User: The target is an OmpA family protein from Campylobacter ureolyticus, possibly just one domain, and the binder is an antibody Fv.

Target sequence: MKTKKTQSIELSSDFLFKFASANLSQNGKNEISNLVNKFGKENIKDILVVGHTDLIGSDESNLILSQKRANSVKNEFVKNGISSSKITTKGAGESEPVKECDSSLAKNKLIECLAPNRRVNVDITTY

Starting Fv: VH: QVQLQQPGTDLVKPGASVKLSCKASGYTSTSGHFHWVKQRPGQGLEWIGNILRAYSYINQNEKFKNKATLTVDKSSSTAYMHLSSLTSEDSAVYYCAISQRRQHYWGQGTTLTVSS VL: DIVMTQSQKFMSTSVGDRVSVTCKASQNIDLFIAWYQQKPGQSPKALIYSPNIRYSGVPDRFTGSGSGTDFTLTISDVQSEDLTEYFCEQLYGDDHTFGGGTKLEIK

Folding the sequences together gives this model.
């Protein structure tokens, strides 16, 4: 029987995507390729991709953006040889923050402080 | 459930200003977005903007940048919209709405009449 | 600004029918759409966002579809309470905009 092992990787959305977009940057494409190489294409059993946003914007726009970002990451895994049937995506929008910031911050400082919330979590399960 | 309380009517003179209120009740979360929407008779809906309750962060329709000022009082869970330099074009129903975690609730609206 | 066009201001249908309300964006808005219902004298009620995600309490006879510029709200098995007005909204830009509305009327 194969023993499953799951590792969770947190990736900065500011690094992965073009600004305010679900389109992967070249850095984002390279990062996904590096993950496939690191774990080994044939050793990867399942991938869960969860998109997250900060609270800036609107609830619905953040839900949509986070789902699209998760799908873009999935598509890049597929381009690197991972079967689409192994990959599940979820857009969590703004609902799962990991960072709270001082409400007195100026707008540009607030956006900078909230950066840890703008992330994609990738859970890779291996054989 | 979340309820949004808005005054039913307000009557003001041209050139004046008004502060419309929207009080949320039945809600304990700090992460909601208050939206404001204008509806003139016989005309559709116009989005004015939203304000993020937790940080008072505003996203606003450029058309209303110099007309409407959005604020929130976190302690009373009340959002406010200040409308300045009122004209007859500002006569409308003004709705507030709150959105969070796939929930989207509307107030019943305030009918603003700008008349000499 | 992104213009949302609902080309039919009025549509006729009958209880039990299937009806589709359309909305066209002036530019690609991807999946950033929402749909609302408004009964006379009442505030809007949120129905669907992104093309087919229903809000809590919205009957499954309401479905959405589309991406890019062309979007559709479909009501299967139309009920008498559905004979009211429907608006689309784009959520893509920093400025949200609504369509002009489509009223469903009894045939």
């Amino acid at each position: 029987m194969k023993t499953k092992k799951t590792q969770s990787i947190e990736l900065s959305s500011d690094f992965l995507f073009k600004f305010a977009s679900a389109n992967l940057s070249q850095n984002g494409k390279n990062e996904i390729s590096n993950l496939v190489n690191k774990f080994g294409k044939e050793n990867i059993k399942d991938i869960l991709v969860v998109g997250h946003t900060d609270l800036i914007g609107s609830d619905e726009s953040n839900l949509i953006l986070s789902q699209k970002r998760a799908n873009s990451v999935k598509n890049e895994f597929v381009k690197n040889g991972i079967s689409s049937s192994k990959i599940t995506t979820k857009g969590a929008g703004e609902s799962e923050p990991v960072k709270e910031c001082d409400s007195s911050l100026a707008k540009n400082k607030l956006i900078e402080c909230l950066a840890p919330n703008r992330r994609v979590n990738v859970d890779i399960t291996t054989y | 459930q979340v309820q949004l309380q808005q005054p039913g009517t307000d009557l003001v003179k041209p050139g004046a200003s008004v502060k419309l209120s929207c009080k949320a009740s039945g809600y304990t979360s700090t992460s909601g977005h208050f939206h404001w929407v204008k509806q003139r008779p016989g005309q559709g809906l116009e989005w004015i903007g939203n304000i993020l309750r937790a940080y008072s962060y505003i996203n606003q329709n450029e058309k209303f940048k110099n007309k409407a000022t959005l604020t929130v009082d976190k302690s009373s869970s009340t959002a406010y919209m200040h409308l300045s330099s009122l004209t007859s074009e500002d006569s409308a129903v003004y709705y507030c709405a709150i959105s969070q975690r796939r929930q989207h609730y509307w107030g019943q609206g305030t009918t603003l009449t700008v008349s000499s | 600004d992104i213009v949302m066009t609902q080309s039919q201001k009025f549509m006729s249908t009958s209880v039990g029918d299937r009806v589709s309300v359309t909305c066209k964006a002036s530019q690609n808005i991807d999946l950033f759409i929402a749909w609302y219902q408004q009964k006379p004298g009442q505030s809007p009620k949120a129905l669907i966002y992104s093309p087919n995600i229903r809000y809590s309490g919205v009957p499954d006879r309401f479905t959405g579809s589309g991406s890019g510029t062309d979007f559709t709200l479909t009501i299967s098995d139309v009920q008498s309470e559905d004979l009211t007005e429907y608006f689309c909204e784009q959520l893509y830009g920093d400025d949200h905009t609504f369509g002009g509305g489509t009223k469903l009327e009894i045939k």

Where is the site?

Model: It spans a loop at target residues 55 to 58, the helix that follows, and a second region between Glu94 and Leu114. Numbering is sequential along each chain; antibody residues are marked heavy or light, and all others are the target's. Every structure and outcome here is a computed prediction, with nothing measured in an assay.

User: What does heavy Ser31→Arg do? The serine rests against target Leu55 in CDR-H1.

Model: The predicted effect is neutral. Arginine keeps Leu55, reaches Pro97 and forms a salt bridge with Glu100, but the cost of immobilizing a flexible side chain may offset these gains. The parent sequence, meaning the best so far, stays unchanged.

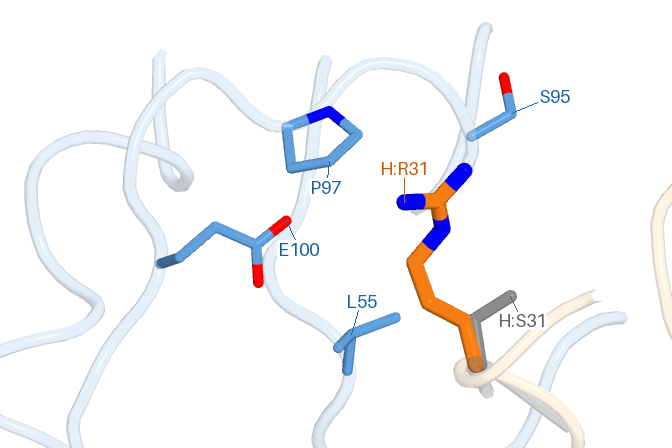
Heavy Ser31→Arg near target Leu55, Pro97 and Glu100, with the old side chain gray, the new one orange and target residues blue. The close-ups each come from a single predicted structure, whose polar contacts are dashed; the text goes by what most predictions agree on, which may be fewer bonds.

User: And light Tyr49→Asn? This framework tyrosine lies against Glu60, Leu63 and Ile64 on the target helix.

Model: The calculation strongly disfavors it, and no reliable binding arrangement emerges. A small polar amide probably cannot cover that largely hydrophobic patch as the ring does.

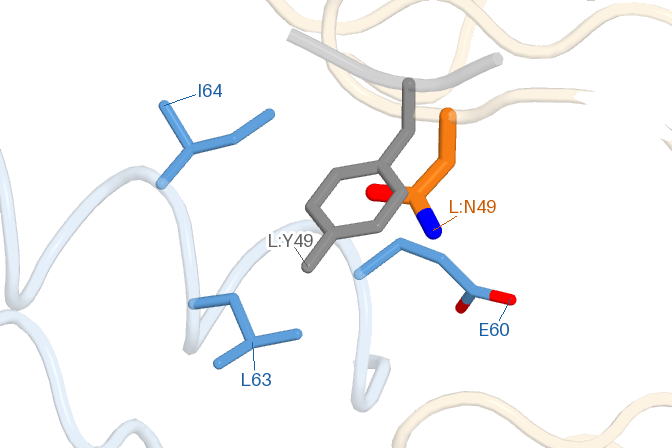
Light Tyr49→Asn beside target Glu60, Leu63 and Ile64.

User: Suppose heavy Tyr57→Arg, heavy Arg101→Pro and light Leu91→Phe come together. The tyrosine contacts target Ile56 and Lys107, while the other two hydrogen-bond through their backbones to Asp59 and Ser61, respectively.

Model: This variant is computed to be highly unfavorable, with an uncertain pose. Arginine might repel Lys107, and proline restricts the backbone, but the swaps cannot be judged separately.

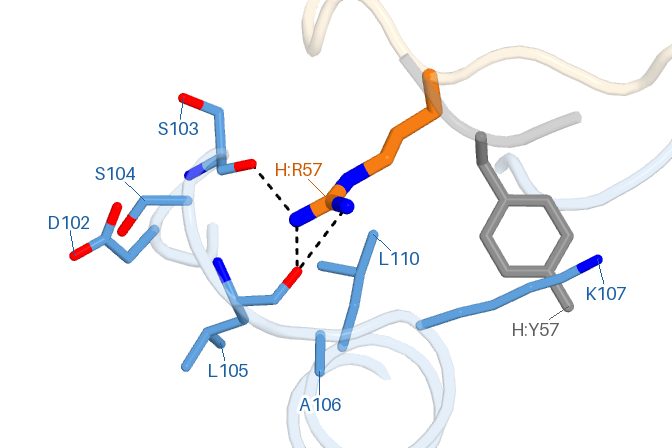
Heavy Tyr57→Arg near target Ser103, Lys107 and Leu110.

User: How about heavy Ser31→Thr, Tyr55→Arg and Arg101→Lys? Besides the Leu55 and Asp59 contacts, this involves heavy Tyr55, which touches target Leu55, Cys101, Ser103, Leu110 and Leu114 and hydrogen-bonds to the Cys101 backbone.

Model: The predicted effect is strongly negative, leaving no dependable model of the complex. Putting a charge among three leucines is a plausible cause, though it is not tested alone.

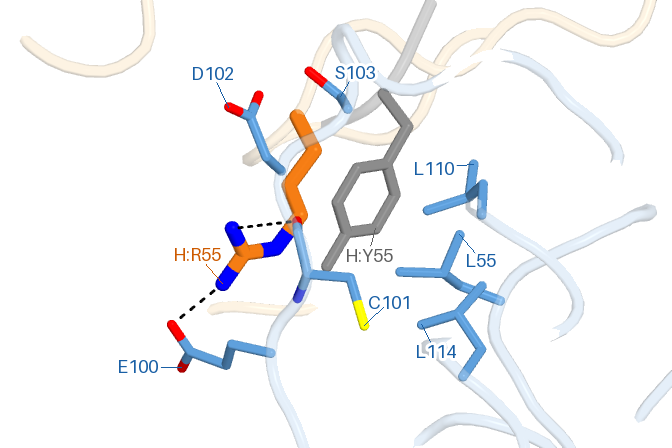
Heavy Tyr55→Arg among target Leu55, Cys101, Leu110 and Leu114.

User: What if those same positions become heavy Ser31→Thr, Tyr55→Asp and Arg101→Pro?

Model: That is also heavily disfavored by the calculation, and the placement is unresolved. Aspartate seems too short and too polar for the leucine pocket, but the other swaps may contribute.

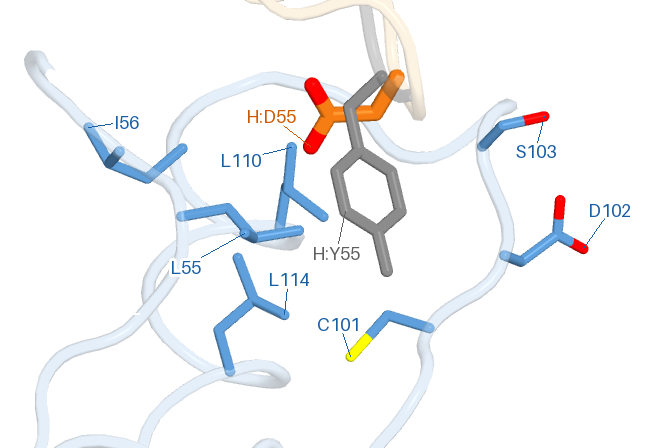
Heavy Tyr55→Asp, laid onto the earlier design's pose, near target Leu55, Cys101 and Leu114.

User: Consider heavy Tyr57→Glu, heavy Arg101→Tyr and light Phe32→Leu. The heavy residues meet the target as before, and the phenylalanine covers Ser61, Ile64, Leu65 and Lys68.

Model: The combination is computed to be very unfavorable and yields no trustworthy pose. Glutamate could in principle pair with Lys107, but two aromatic contacts are removed at once, which may cost more.

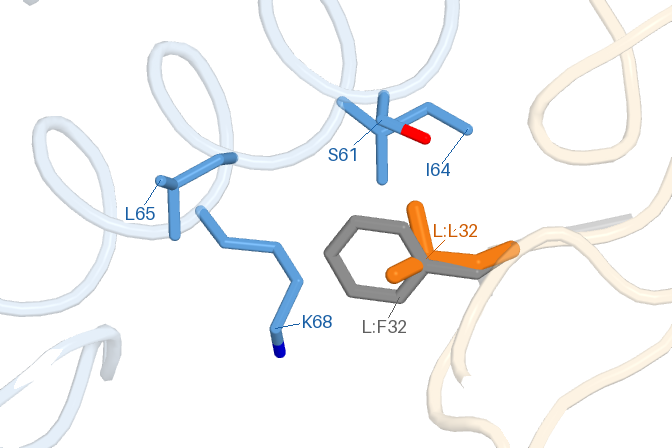
Light Phe32→Leu, laid onto the earlier design's pose, beside target Ser61, Ile64, Leu65 and Lys68.

User: What happens with heavy Ser99→Lys, light Asp30→Gly and light Phe32→Trp? The serine grazes target Asp59 and Glu60, the aspartate forms a salt bridge with Lys68, and the phenylalanine sits on the helix.

Model: A large negative effect is predicted, with no settled docking. Crowding by either larger side chain, or loss of the salt bridge, could be responsible.

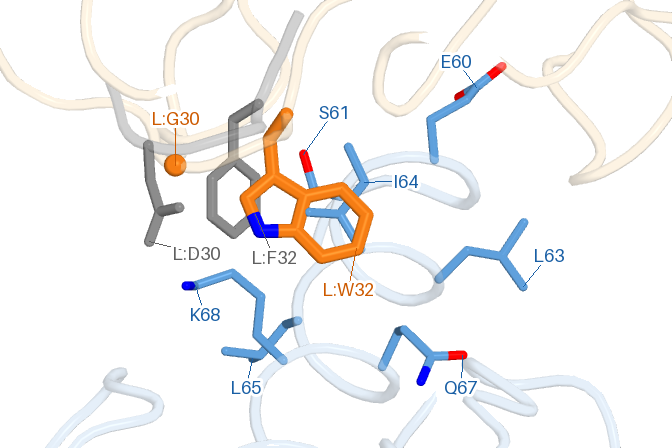
Light Phe32→Trp and Asp30→Gly, laid onto the earlier design's pose, near target Ile64, Leu65 and Lys68.

User: And heavy Tyr55→Phe alone, in the pocket by target Cys101?

Model: It is strongly disfavored by the calculation, which no longer places the antibody reliably. Only the hydroxyl is removed, suggesting that the hydrogen bond to the Cys101 backbone matters greatly.

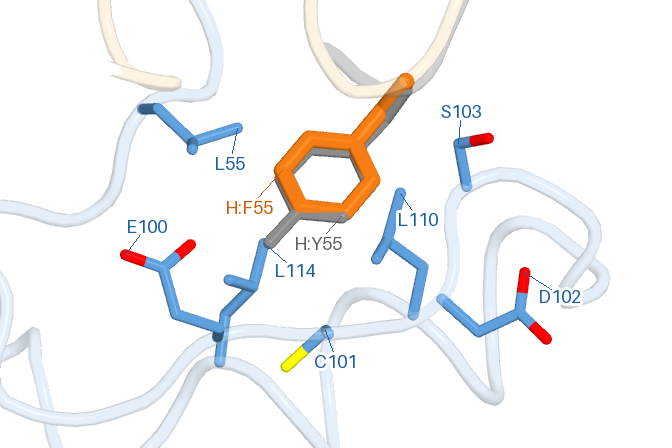
Heavy Tyr55→Phe near target Leu55, Cys101, Leu110 and Leu114.

User: Take heavy Ser31→Arg, Ala54→Ile and Asn59→Lys. The serine touches target Leu55, the alanine skims Leu55 and Ser103, and the asparagine hydrogen-bonds to the Gly57 backbone.

Model: The predicted effect is positive, and this becomes the parent sequence. Heavy Arg31 contacts Leu55 and Pro97, heavy Ile54 brushes Leu55, Glu100 and Ser103, and heavy Lys59 leans on Gly57 without the hydrogen bond. Since the arginine alone is neutral, the gain probably requires one or both of the other swaps.

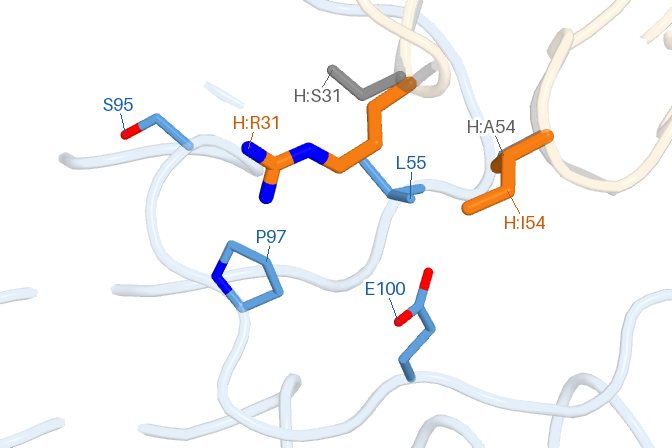
Heavy Ser31→Arg and Ala54→Ile near target Leu55, Pro97 and Glu100.

User: What about light Leu31→Asp, where the leucine only grazes target Ile64?

Model: The calculation is indifferent, so the swap is not kept. Aspartate makes glancing contact with Ile64 and Lys68, without a salt bridge. Elsewhere, heavy His33 gains a hydrogen bond to the Leu55 backbone and light Tyr55 loses packing against Glu60.

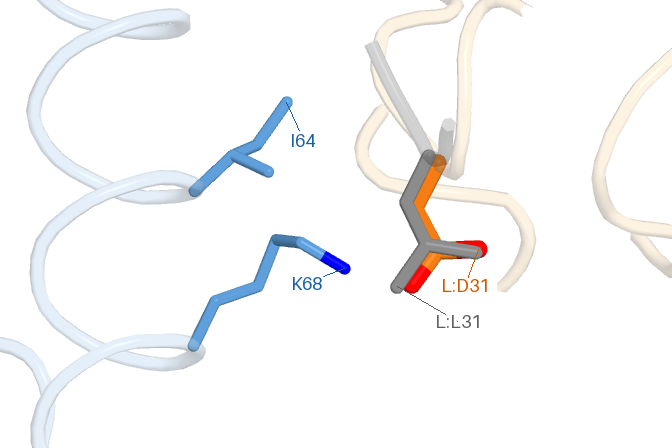
Light Leu31→Asp near target Ile64 and Lys68.

User: And light Ile33→Leu, another residue at the fringe of target Ile64?

Model: It is computed to be neutral, and the parent sequence stands. Leucine is just as marginal, as expected for a similar side chain so far from the interface.

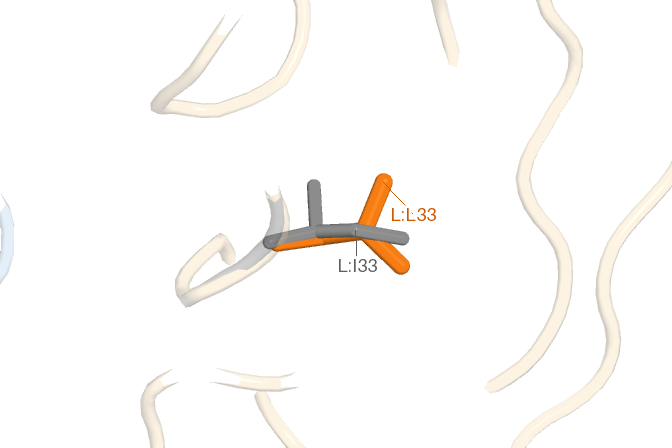
Light Ile33→Leu, with no target residue close enough to be drawn.

User: Suppose light Leu31→Asp joins light Tyr92→Leu and His96→Phe. The leucine grazes target Ile64, the tyrosine has no consistent contact, and the histidine skims Ser58 and Ser61.

Model: This variant is favored by the calculation and becomes the parent sequence. Light Asp31 takes over the Lys68 salt bridge from light Asp30, light Phe96 settles against Ser58, and light Leu92 has no regular partner. Heavy His33 and light Tyr55 change as they do with the aspartate alone. That single swap is neutral, so the CDR-L3 pair probably contributes, perhaps through closer packing.

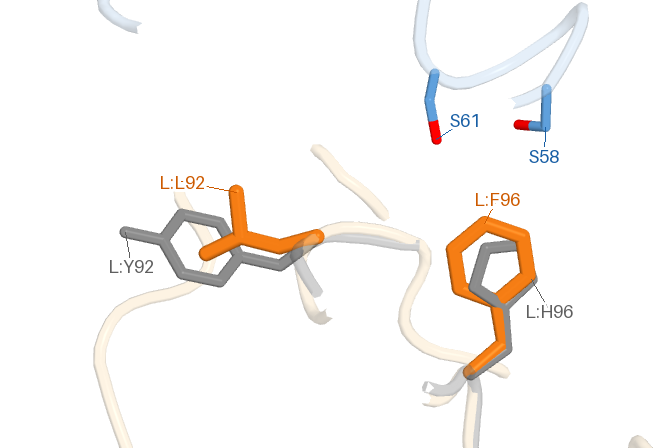
Light His96→Phe and Tyr92→Leu, with target Ser58 and Ser61.

User: What does heavy Arg102→Gly do? In the current parent sequence, this CDR-H3 arginine lies against target Leu63.

Model: It is computed to be favorable and is carried forward. Glycine gives up Leu63 but makes a backbone hydrogen bond to Asp59, as the arginine does in the starting design. Heavy His33 gains contact with Asp59, while heavy Lys59 leaves Gly57. Glycine's flexibility may let the loop sit more comfortably.

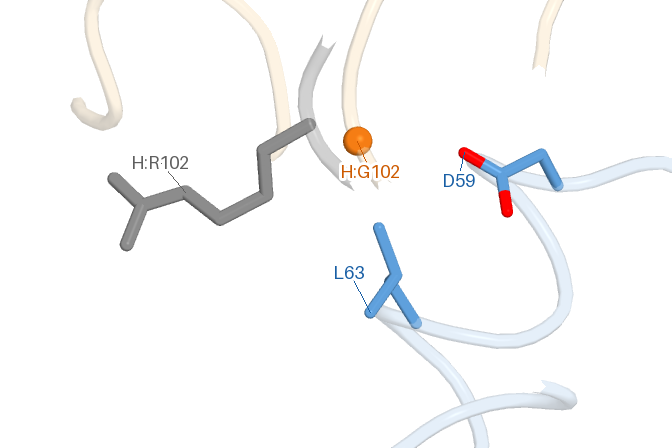
Heavy Arg102→Gly beside target Asp59 and Leu63.

User: How does heavy Tyr55→Ser fare? The tyrosine still contacts the three target leucines, Cys101 and Ser103.

Model: The predicted effect is sharply negative. Serine touches only Ser103, heavy Arg31 loses Leu55, and heavy His33 loses its hydrogen bond to the Leu55 backbone. Together with the phenylalanine result, this suggests the pocket needs both a ring to fill it and a hydroxyl that reaches Cys101.

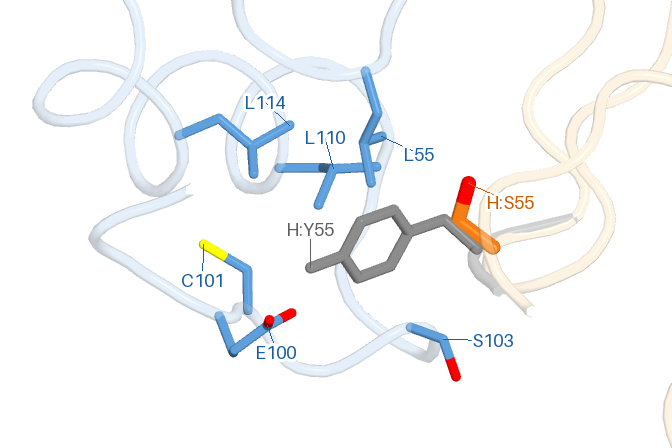
Heavy Tyr55→Ser near target Leu55, Cys101, Ser103 and Leu114.

User: And light Asp31→Thr, at the salt bridge with target Lys68?

Model: No real change is predicted, so aspartate stays. Threonine touches and hydrogen-bonds to Lys68, while light Asp30 resumes the salt bridge, which likely compensates.

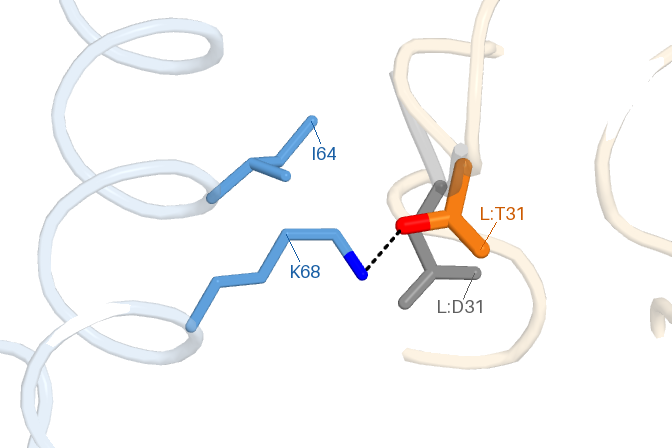
Light Asp31→Thr beside target Ile64 and Lys68.

User: What about heavy Arg31→Ile, heavy Ile54→Thr and light Ser50→Thr? The arginine contacts target Leu55 and Pro97, the isoleucine brushes Leu55 and Ser103, and the serine meets Ile64.

Model: The calculation disfavors this by a wide margin. All three positions keep their partners, heavy Ile31 adds Glu94, and heavy Tyr57 gains a hydrogen bond to Lys107, although light Tyr49 loses contact with Glu60. These modest shifts do not explain so large a drop.

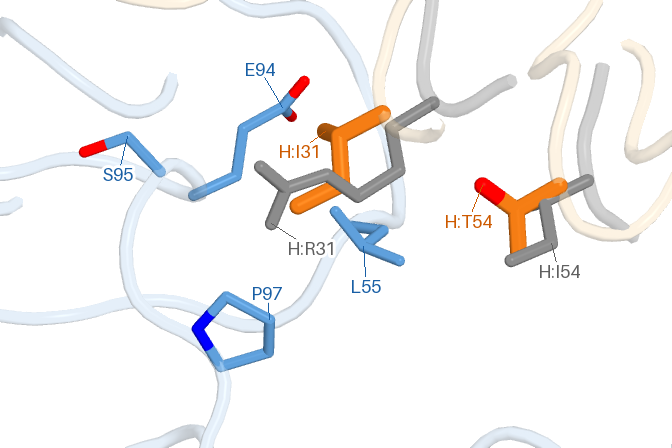
Heavy Arg31→Ile and Ile54→Thr near target Leu55, Glu94 and Pro97.

User: And heavy Arg31→Glu, replacing the arginine on target Leu55 and Pro97?

Model: The predicted effect is about nil, and arginine is retained. Glutamate keeps Leu55 but loses Pro97, and heavy Arg101 gains a hydrogen bond to the Ser95 backbone. Charge seems to matter little here.

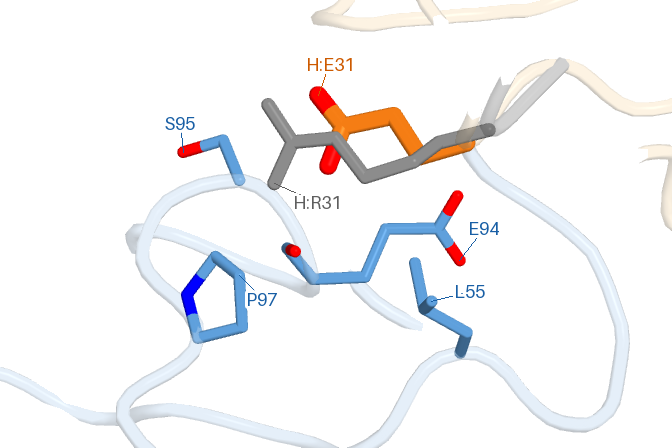
Heavy Arg31→Glu near target Leu55, Ser95 and Pro97.

User: Which design comes out best overall?

Model: The one carrying heavy Ser31→Arg, Ala54→Ile, Asn59→Lys and Arg102→Gly, plus light Leu31→Asp, Tyr92→Leu and His96→Phe. It is computed to be far more favorable than the start, with a confidently modelled interface.

Final Fv: VH: QVQLQQPGTDLVKPGASVKLSCKASGYTSTRGHFHWVKQRPGQGLEWIGNILRIYSYIKQNEKFKNKATLTVDKSSSTAYMHLSSLTSEDSAVYYCAISQRGQHYWGQGTTLTVSS VL: DIVMTQSQKFMSTSVGDRVSVTCKASQNIDDFIAWYQQKPGQSPKALIYSPNIRYSGVPDRFTGSGSGTDFTLTISDVQSEDLTEYFCEQLLGDDFTFGGGTKLEIK

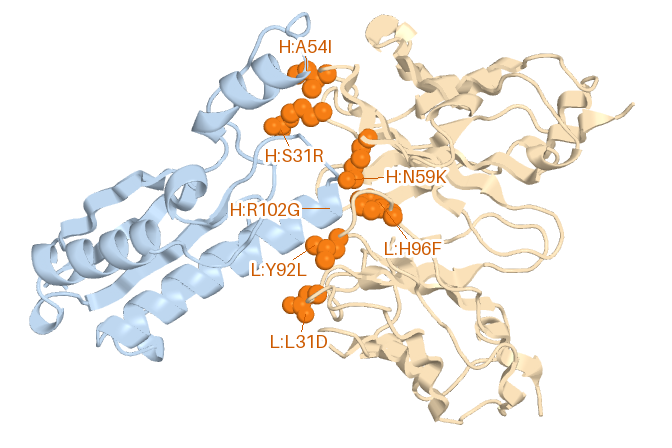
The whole final complex, with the target pale blue, the binder pale orange and side chains that differ from the start as orange spheres.

User: So what does this target want from a binder?

Model: The predictions favor two aromatic anchors: heavy Tyr55, filling the target's leucine pocket and hydrogen-bonding to Cys101, and light Tyr49, covering Leu63 and Ile64. Light Phe32 and heavy Tyr57 also look worth keeping, though they are changed only in combinations.

They also favor a polar network along the target's 55 to 61 stretch. Heavy His33 and Asn50 hydrogen-bond to the loop backbone, heavy His104 and light Tyr55 to Glu60, and the light Leu91 backbone to Ser61. Glycine suits heavy position 102, whose backbone meets Asp59. Target Lys68 pairs with an aspartate at light position 30 or 31, and light Phe96 on Ser58 belongs to a favored combination.

Heavy position 31 tolerates serine or either charge, so extra contacts there promise little. The clearest things to avoid, by these predictions, are shrinking either anchor or removing the hydroxyl of heavy Tyr55.